# Editing a nanobody against a 3D domain-containing protein

The target is a 3D domain-containing protein, and the sequence used may be one domain of it. The site consists mostly of loops, with a few strand residues, and offers exposed backbone, aromatic rings and charges of both signs.

Target sequence: MRRRLLTILFTLLAPFAAHAEWLITECGAYTPCDCGTITATGETVHVGGVACNFLPFGTVVVIDGVEYVVNDRCGIDNCIDIFMESYEDAIQFGRQHKEVYIKR

Starting binder, a 117-residue nanobody (VHH): EVQLVESGGGLVQPGGSLRLSCAASGGTFIGYVMGWFRQAPGKEREFVAAISSGDGDTAYADSVKGRFTISADNSKNTAYLQMNSLKPEDTAVYYCAKNGRARWKDWGQGTLVTVSS

Predicted starting complex, target first:
Amino acid sequence: MRRRLLTILFTLLAPFAAHAEWLITECGAYTPCDCGTITATGETVHVGGVACNFLPFGTVVVIDGVEYVVNDRCGIDNCIDIFMESYEDAIQFGRQHKEVYIKR
Amino acid sequence: EVQLVESGGGLVQPGGSLRLSCAASGGTFIGYVMGWFRQAPGKEREFVAAISSGDGDTAYADSVKGRFTISADNSKNTAYLQMNSLKPEDTAVYYCAKNGRARWKDWGQGTLVTVSS
């Protein structure tokens, strides 16, 4: 049976589709300025969450090799804000343009 | 300043339906999230549902999935909560809220929903 060959061909085609899911966008950081903050999806803010206005809730994105889940919205379009527990870490991150991979 | 006014609460029998409305005024609505929370006597306020105004994306608490539907009419700056198959456990004061840069900062006064035989 030639299933391995078909799998290899399907895998090669899948990387082309995955490249269509990459974008470069401005990324910022936000913190629990108000402790106990609830996201737009009703979750408590946590590491691993991001705010984004142009991706559906539940979308998984990869930034610098780390997975995040869209669970919030922000006041600025065309930005992804990464939740960070530390104000100092958020300040050091600042605002940067990052390559963002959208998993689907 | 954003003002939120809820309406549509009342007394209803188990299995019944109600539709809550939340009218918002005093600001831009682009990029905001409208949501519903509820607080039963002696309990903490809990998230019920939310809708993102930009794309209509929604989120629901597990306890209401399949029974409640949130919607919005952006031309009227109004969010709606259609509540079907109501149970006594749904009895609470329902609050409309707007999520902005300061999270759920803007809140309405609340509307009472009582589900009782």
């Amino acid at each position: 049976m030639r299933r391995r060959l078909l799998t290899i061909l399907f895998t090669l085609l899948a990387p082309f589709a995955a490249h269509a899911e990459w974008l470069i966008t401005e990324c910022g950081a936000y913190t629990p300025c108000d402790c106990g903050t609830i996201t737009a999806t009703g979750e408590t803010v946590h590491v691993g969450g991001v705010a984004c206005n142009f991706l559906p809730f539940g979308t998984v994105v990869v930034i610098d090799g780390v997975e995040y889940v869209v669970n919030d919205r922000c006041g600025i379009d065309n930005c992804i804000d990464i939740f960070m527990e530390s104000y100092e870490d958020a300040i050091q991150f600042g605002r940067q343009h990052k390559e963002v991979y959208i998993k689907r | 300043e954003v003002q939120l006014v809820e309406s549509g609460g009342g007394l209803v029998q188990p299995g019944g339906s109600l539709r809550l409305s939340c009218a918002a005024s005093g600001g831009t609505f682009i990029g905001y999230v409208m949501g519903w929370f509820r607080q039963a006597p002696g309990k903490e306020r809990e998230f019920v549902a939310a809708i993102s105004s930009g794309d209509g994306d929604t989120a629901y608490a597990d306890s209401v999935k399949g029974r409640f539907t949130i919607s919005a009419d952006n031309s009227k700056n109004t969010a709606y909560l259609q509540m079907n198959s109501l149970k006594p456990e749904d009895t609470a004061v329902y609050y409309c809220a707007k999520n902005g840069r300061a999270r759920w900062k803007d809140w309405g006064q609340g509307t009472l929903v009582t589900v009782s035989s």

Numbering runs sequentially along each chain, without an antibody scheme. Nothing here is measured: structures are predicted, and each effect is judged by how the model scores the interface.

At the start, binder Val33 in CDR1 lies against target Ala40 and Arg73. Ser52, Asp55 and Asp57 in CDR2 make polar contacts with that arginine, while framework Phe47 covers target Thr41 and Gly42. In CDR3, Arg103 meets target Tyr30 and Asp72, and Trp104 engages target Ile38 to Ala40. Each variant is made from the parent, meaning the best design so far.

## 1. Ala102Ser

Ala102Ser in CDR3 is predicted to be tolerated, without benefit. Alanine has no steady target contact, and serine only grazes target Cys35, so the hydroxyl seems to find little to do. The parent stays.

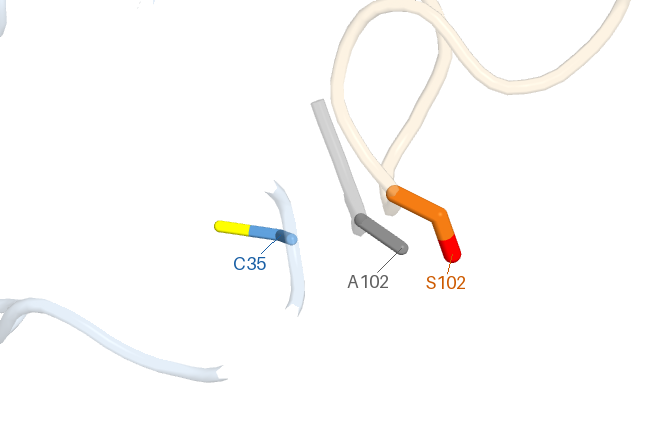
Ala102Ser, with the old side chain in gray, the new one in orange and target Cys35 in blue. The close-ups each come from a single predicted structure, whose polar contacts are dashed; the text goes by what most predictions agree on, which may be fewer bonds.

## 2. Asn99Asp

Asn99Asp in CDR3 is level with the parent by the score and is not kept. Asparagine lightly brushes target Ile38, Thr39, Ala40 and Asp72; aspartate puts a like charge near Asp72. Binder Arg103 gains a hydrogen bond to the target Asp34 backbone, which may offset that repulsion.

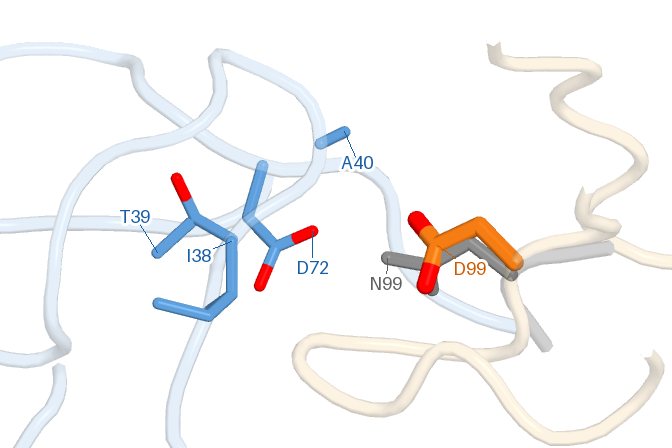
Asn99Asp with target Ile38, Thr39, Ala40 and Asp72.

## 3. Val33Glu

Val33Glu in CDR1 is predicted to be severely damaging. Valine fits against target Ala40 and Arg73, whereas the glutamate variant cannot be placed with confidence. Despite the nearby arginine, a longer, charged side chain probably fits poorly here. Valine stays.

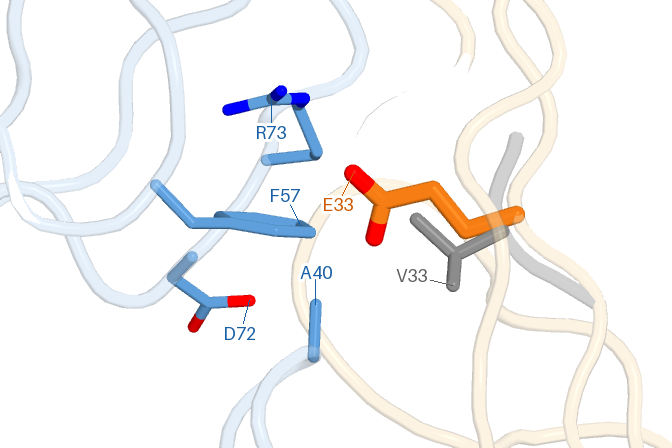
Val33Glu laid onto the parent's pose, with target Ala40, Phe57, Asp72 and Arg73.

## 4. Gly100Arg

Gly100Arg in CDR3 outperforms the parent in silico and is carried forward. Glycine makes no steady contact, but arginine reaches target Cys74 and Gly75. Binder Ala102 also settles against target Thr39, although Trp104 loses its hydrogen bond to that residue's backbone. The added contact surface plausibly explains the gain.

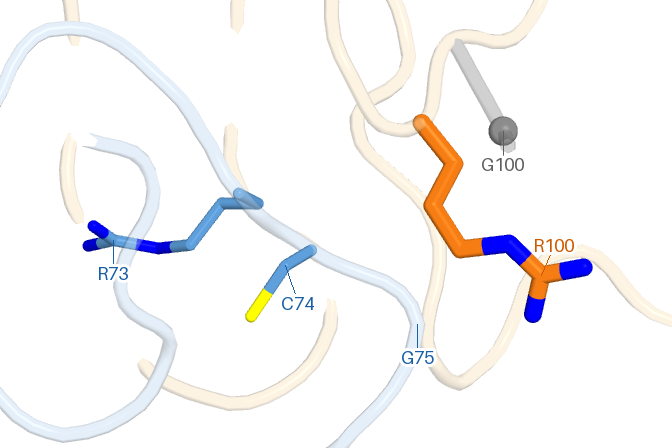
Gly100Arg beside target Arg73, Cys74 and Gly75.

## 5. Ala59Arg

With Ala59Arg in CDR2, the nanobody is predicted to bind far worse, and the edit is dropped. Both residues rest against target Thr41, so the contacts do not explain the loss. The position may have little room for a larger side chain.

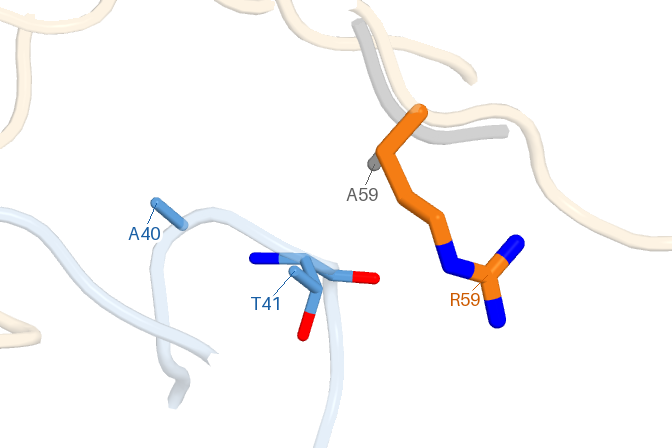
Ala59Arg with target Ala40 and Thr41.

## 6. Val33Ile

Val33Ile is inferior by the score. Isoleucine retains the contacts with target Ala40 and Arg73, but binder Ser52 and Arg101 lose their hydrogen bonds to Arg73, and Arg101 loses contact with target Cys74. One extra carbon may be enough to disturb the arrangement around the target arginine. The parent keeps valine.

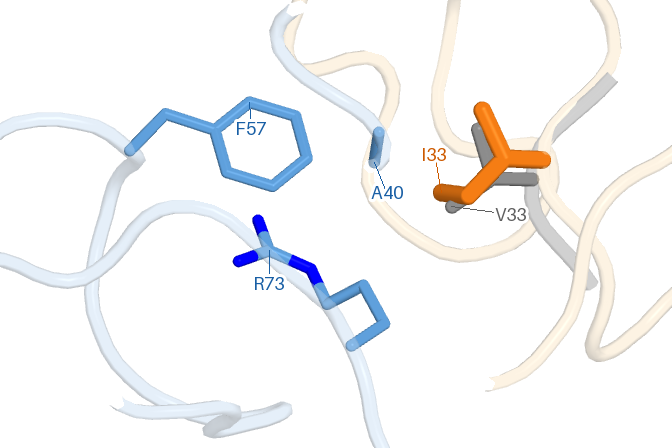
Val33Ile near target Ala40, Phe57 and Arg73.

## 7. Arg101Val

Arg101Val in CDR3 underperforms in silico and is set aside. Arginine contacts target Cys74, forms a backbone hydrogen bond with Arg73 and makes a salt bridge with Asp81. Valine keeps the first two, adding contacts with target Tyr30 and Cys35 and a backbone bond with Gly36. Binder Ala102 and Trp104 gain contacts too, yet losing the link to Asp81 appears to outweigh these additions.

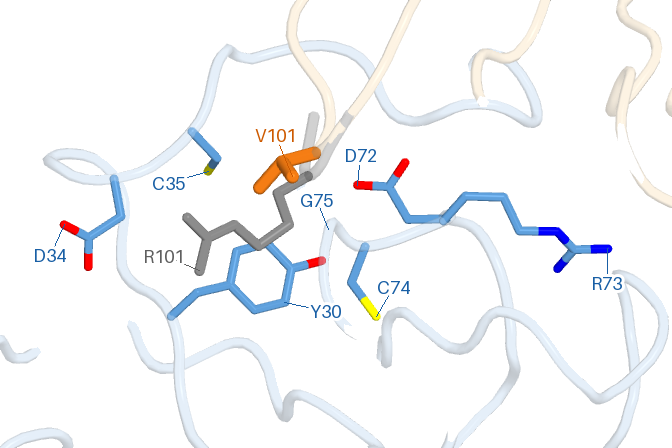
Arg101Val among target Tyr30, Asp34, Cys35, Arg73 and Cys74.

## 8. Ala59Pro

The score puts Ala59Pro far below the parent, so alanine stays. Proline keeps the contact with target Thr41 and adds Phe57, while binder Asp57 gains target Pro56. These contacts do not account for the result. Proline's constrained ring and missing amide hydrogen may strain the nanobody's own backbone.

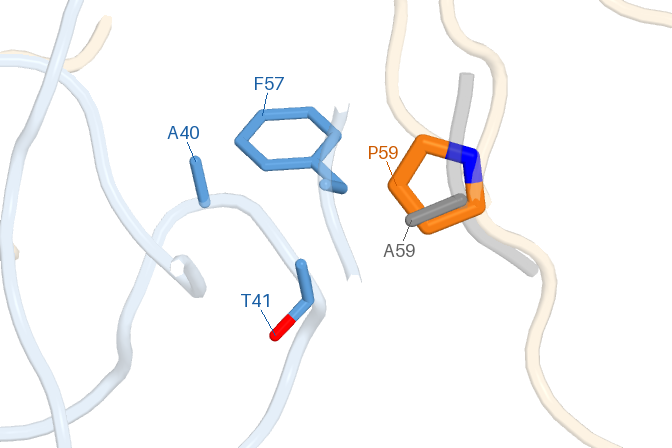
Ala59Pro with target Ala40, Thr41 and Phe57.

## 9. Ala50Asp

Ala50Asp in CDR2 is predicted to be highly damaging and is discarded. Alanine only just reaches target Ala40, and with aspartate the model finds no reliable binding arrangement. A lightly contacting residue can still occupy a tight space, which may be the case here.

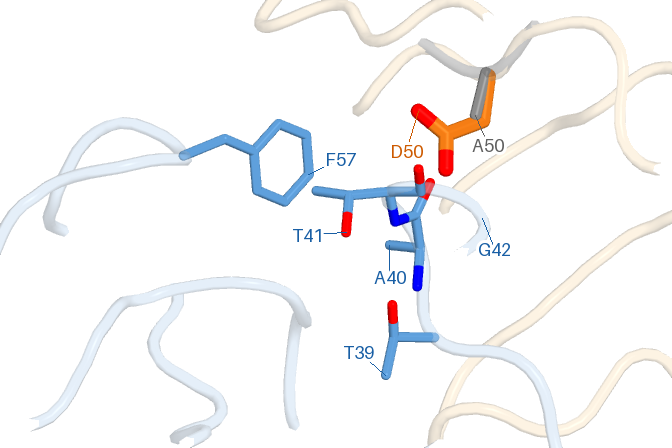
Ala50Asp laid onto the parent's pose, with target Thr39 to Gly42 and Phe57.

## 10. Ala50Val

Ala50Val is far inferior by the score and is also dropped. Alanine's light contact with target Ala40 gives way to an uncertain complex. Since valine is uncharged, size is a likelier common cause than charge.

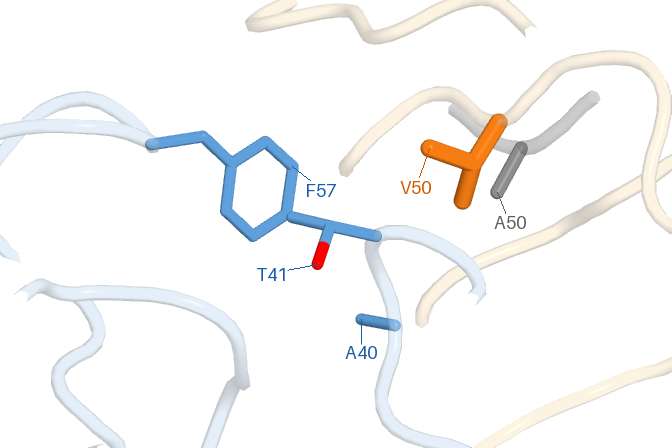
Ala50Val beside target Ala40, Thr41 and Phe57.

## 11. Arg101Gln

Arg101Gln is predicted to be tolerated but brings no gain, so arginine stays. Glutamine preserves the contact with target Cys74 and the backbone bond with Arg73, adds one with Gly36, and replaces the Asp81 salt bridge with a hydrogen bond. Compared with valine, this suggests that a polar link to Asp81 matters more than a full charge.

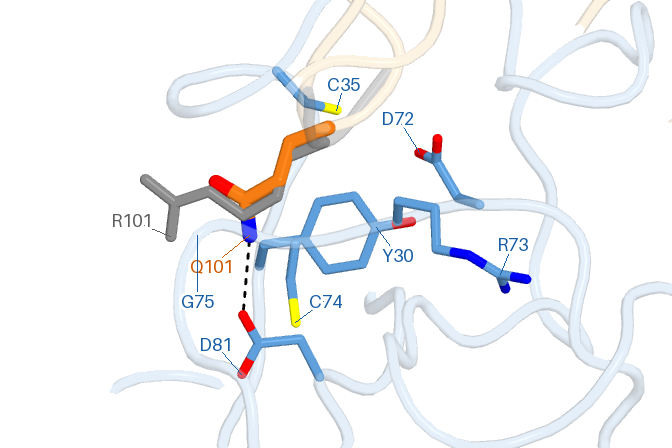
Arg101Gln with target Tyr30, Cys35, Arg73, Cys74 and Asp81.

## 12. Ala50Met

Ala50Met underperforms heavily in silico. Where alanine sits just within reach of target Ala40, methionine leaves the complex without a dependable pose. Charged, branched and flexible replacements all fare badly, consistent with a shortage of space. Alanine is retained.

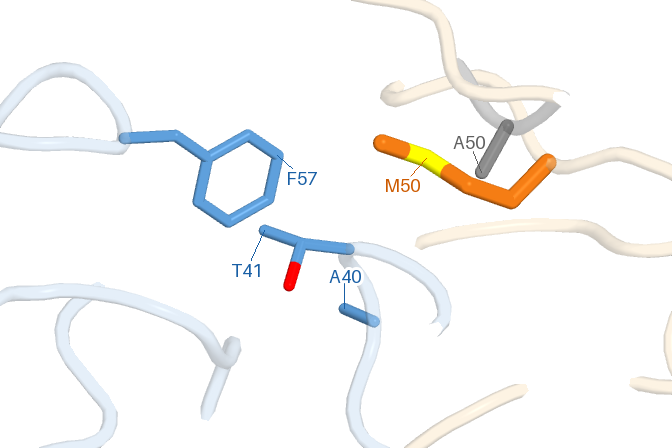
Ala50Met near target Ala40, Thr41 and Phe57.

## 13. Ser52Asp

Ser52Asp in CDR2 is predicted to be advantageous and joins Arg100 in the parent. Serine lies against target Phe57 and hydrogen-bonds to Arg73; aspartate instead forms salt bridges with target Arg2 and Arg73. Charge pairing probably helps, although other contacts also appear: binder Asp57 meets target Pro56, Arg101 pairs with target Asp34, and Arg103 reaches target Gly36.

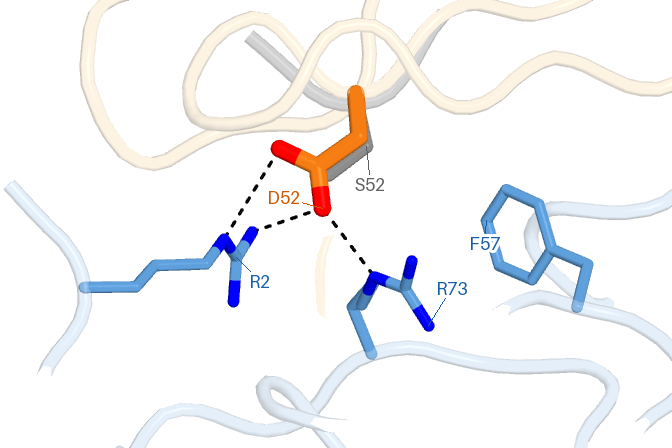
Ser52Asp with target Arg2, Phe57 and Arg73.

## 14. Arg101Gly

The Arg101Gly variant is predicted to bind worse and is not adopted. In this parent, arginine bridges to target Asp34 and Asp81, lies along Tyr30 and Cys74, and makes backbone bonds with Gly36 and Arg73. Glycine keeps only the Arg73 bond. Binder Arg100 and Ala102 also lose contacts, suggesting that the side chain helps seat the surrounding loop.

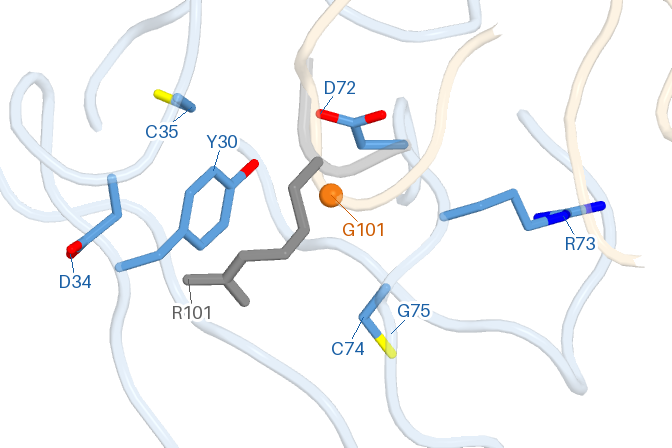
Arg101Gly among target Tyr30, Asp34, Cys35, Arg73 and Cys74.

## 15. Arg100His

By the score, Arg100His is inferior, and arginine remains. Arginine lies across target Cys74 and Gly75, while histidine merely skims Gly75. Binder Arg101 also loses its salt bridge with target Asp34 and its backbone bond with Arg73. The shorter, stiffer side chain seems unable to span the same surface.

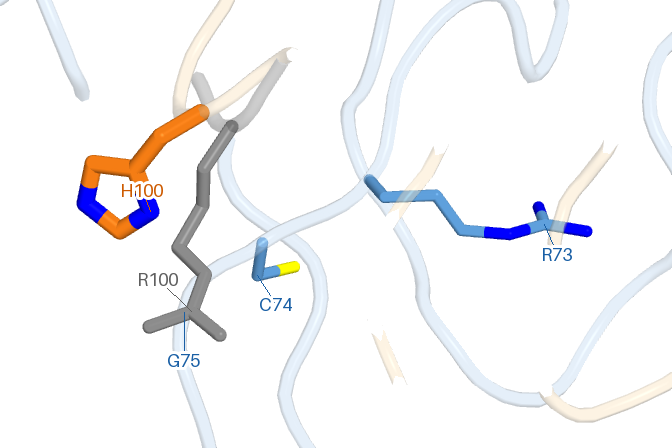
Arg100His beside target Arg73, Cys74 and Gly75.

## 16. Asp52Trp

Asp52Trp is superior by the score and gives the new parent. The salt bridges with target Arg2 and Arg73 disappear, as does the one between binder Asp55 and Arg73. Tryptophan instead rests against target Asn53 and Arg73 and hydrogen-bonds to the Asn53 backbone. Aspartate and tryptophan may each engage this patch more fully than serine, with the broad ring apparently worth more than the lost charge pairs.

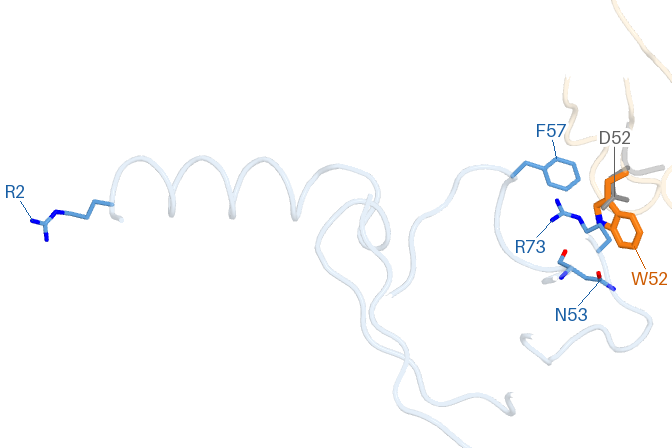
Asp52Trp with target Arg2, Asn53, Phe57 and Arg73.

## 17. Val33Phe

Val33Phe is predicted to bind much worse and is rejected. Valine nestles against target Ala40 and Arg73, but phenylalanine yields no trustworthy placement. Together with glutamate and isoleucine, this points to a space that accommodates little beyond valine.

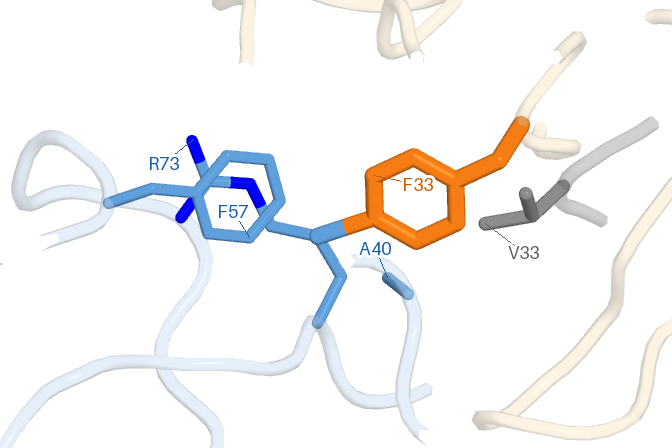
Val33Phe near target Ala40, Phe57 and Arg73.

## 18. Arg103Gly

Arg103Gly in CDR3 is predicted to be damaging, so the parent stands. Arginine now hydrogen-bonds to the target Cys35 backbone and covers Gly36; glycine only brushes Gly36 and Ile38. Binder Ala102 trades a backbone bond with target Ile38 for one with Gly36, and contact with Thr39 for Ile38. Removing the side chain may let the loop slip.

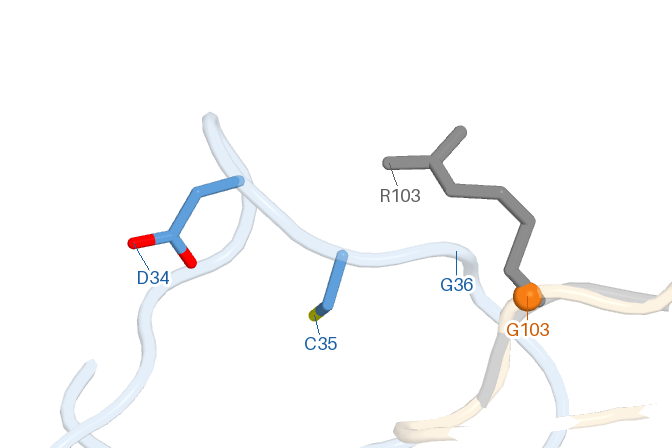
Arg103Gly with target Asp34, Cys35 and Gly36.

## 19. Asp55Thr

In silico, Asp55Thr in CDR2 underperforms, and it is not kept. Both residues make only glancing contact with target Arg73. Binder Trp52 gains contact with target Phe57, while framework Phe37 loses target Ile38. These changes give no clear explanation, though a negative charge near Arg73 may help even without a salt bridge.

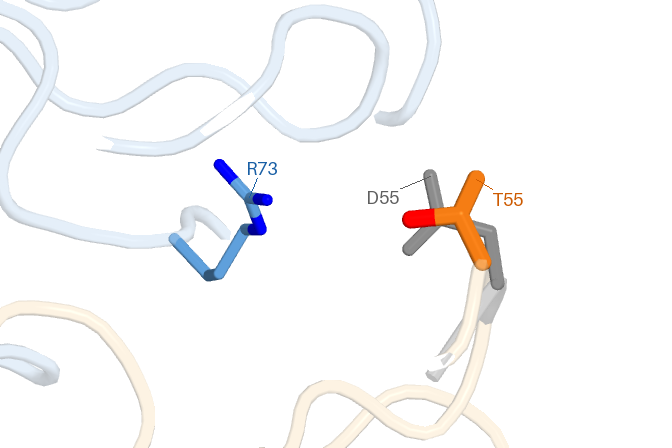
Asp55Thr beside target Arg73.

## The final design and what the target wants

The best design is variant 16, which differs from the start by Gly100Arg and Ser52Trp, the latter reached through aspartate. It is far superior to the start by the score, and its interface is predicted with confidence.

Final sequence: EVQLVESGGGLVQPGGSLRLSCAASGGTFIGYVMGWFRQAPGKEREFVAAIWSGDGDTAYADSVKGRFTISADNSKNTAYLQMNSLKPEDTAVYYCAKNRRARWKDWGQGTLVTVSS

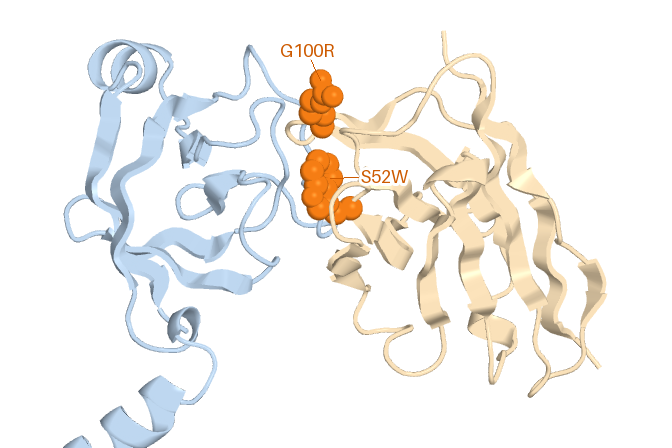
The final complex, with the target in pale blue, the binder in pale orange and the changed side chains, Trp52 and Arg100, as orange spheres.

The predictions favor a binder that surrounds target Arg73, with valine at binder position 33, a broad aromatic hydrogen-bond donor at 52 and aspartate retained at 55. Binder Asp57 supplies a salt bridge to that arginine, and Phe37, Phe47 and Trp104 cover target Ile38 to Gly42, although no edit tests these four positions.

In CDR3, they favor long polar side chains: arginine at 100 to reach target Cys74 and Gly75, arginine or glutamine at 101 to reach Asp81, and arginine at 103 against Cys35 and Gly36. The backbone of binder residues 101 and 102 hydrogen-bonds to the target's loops, and serine is tolerated at 102 in the starting design.

The predictions argue against enlarging binder Val33 or Ala50, placing arginine or proline at 59, and swapping the CDR3 arginines for residues too short to reach their partners. Added bulk is favored at 52 and 100, where it finds more target surface, while the positions facing target Ala40 and Thr41 appear to need their compact valine and alanines.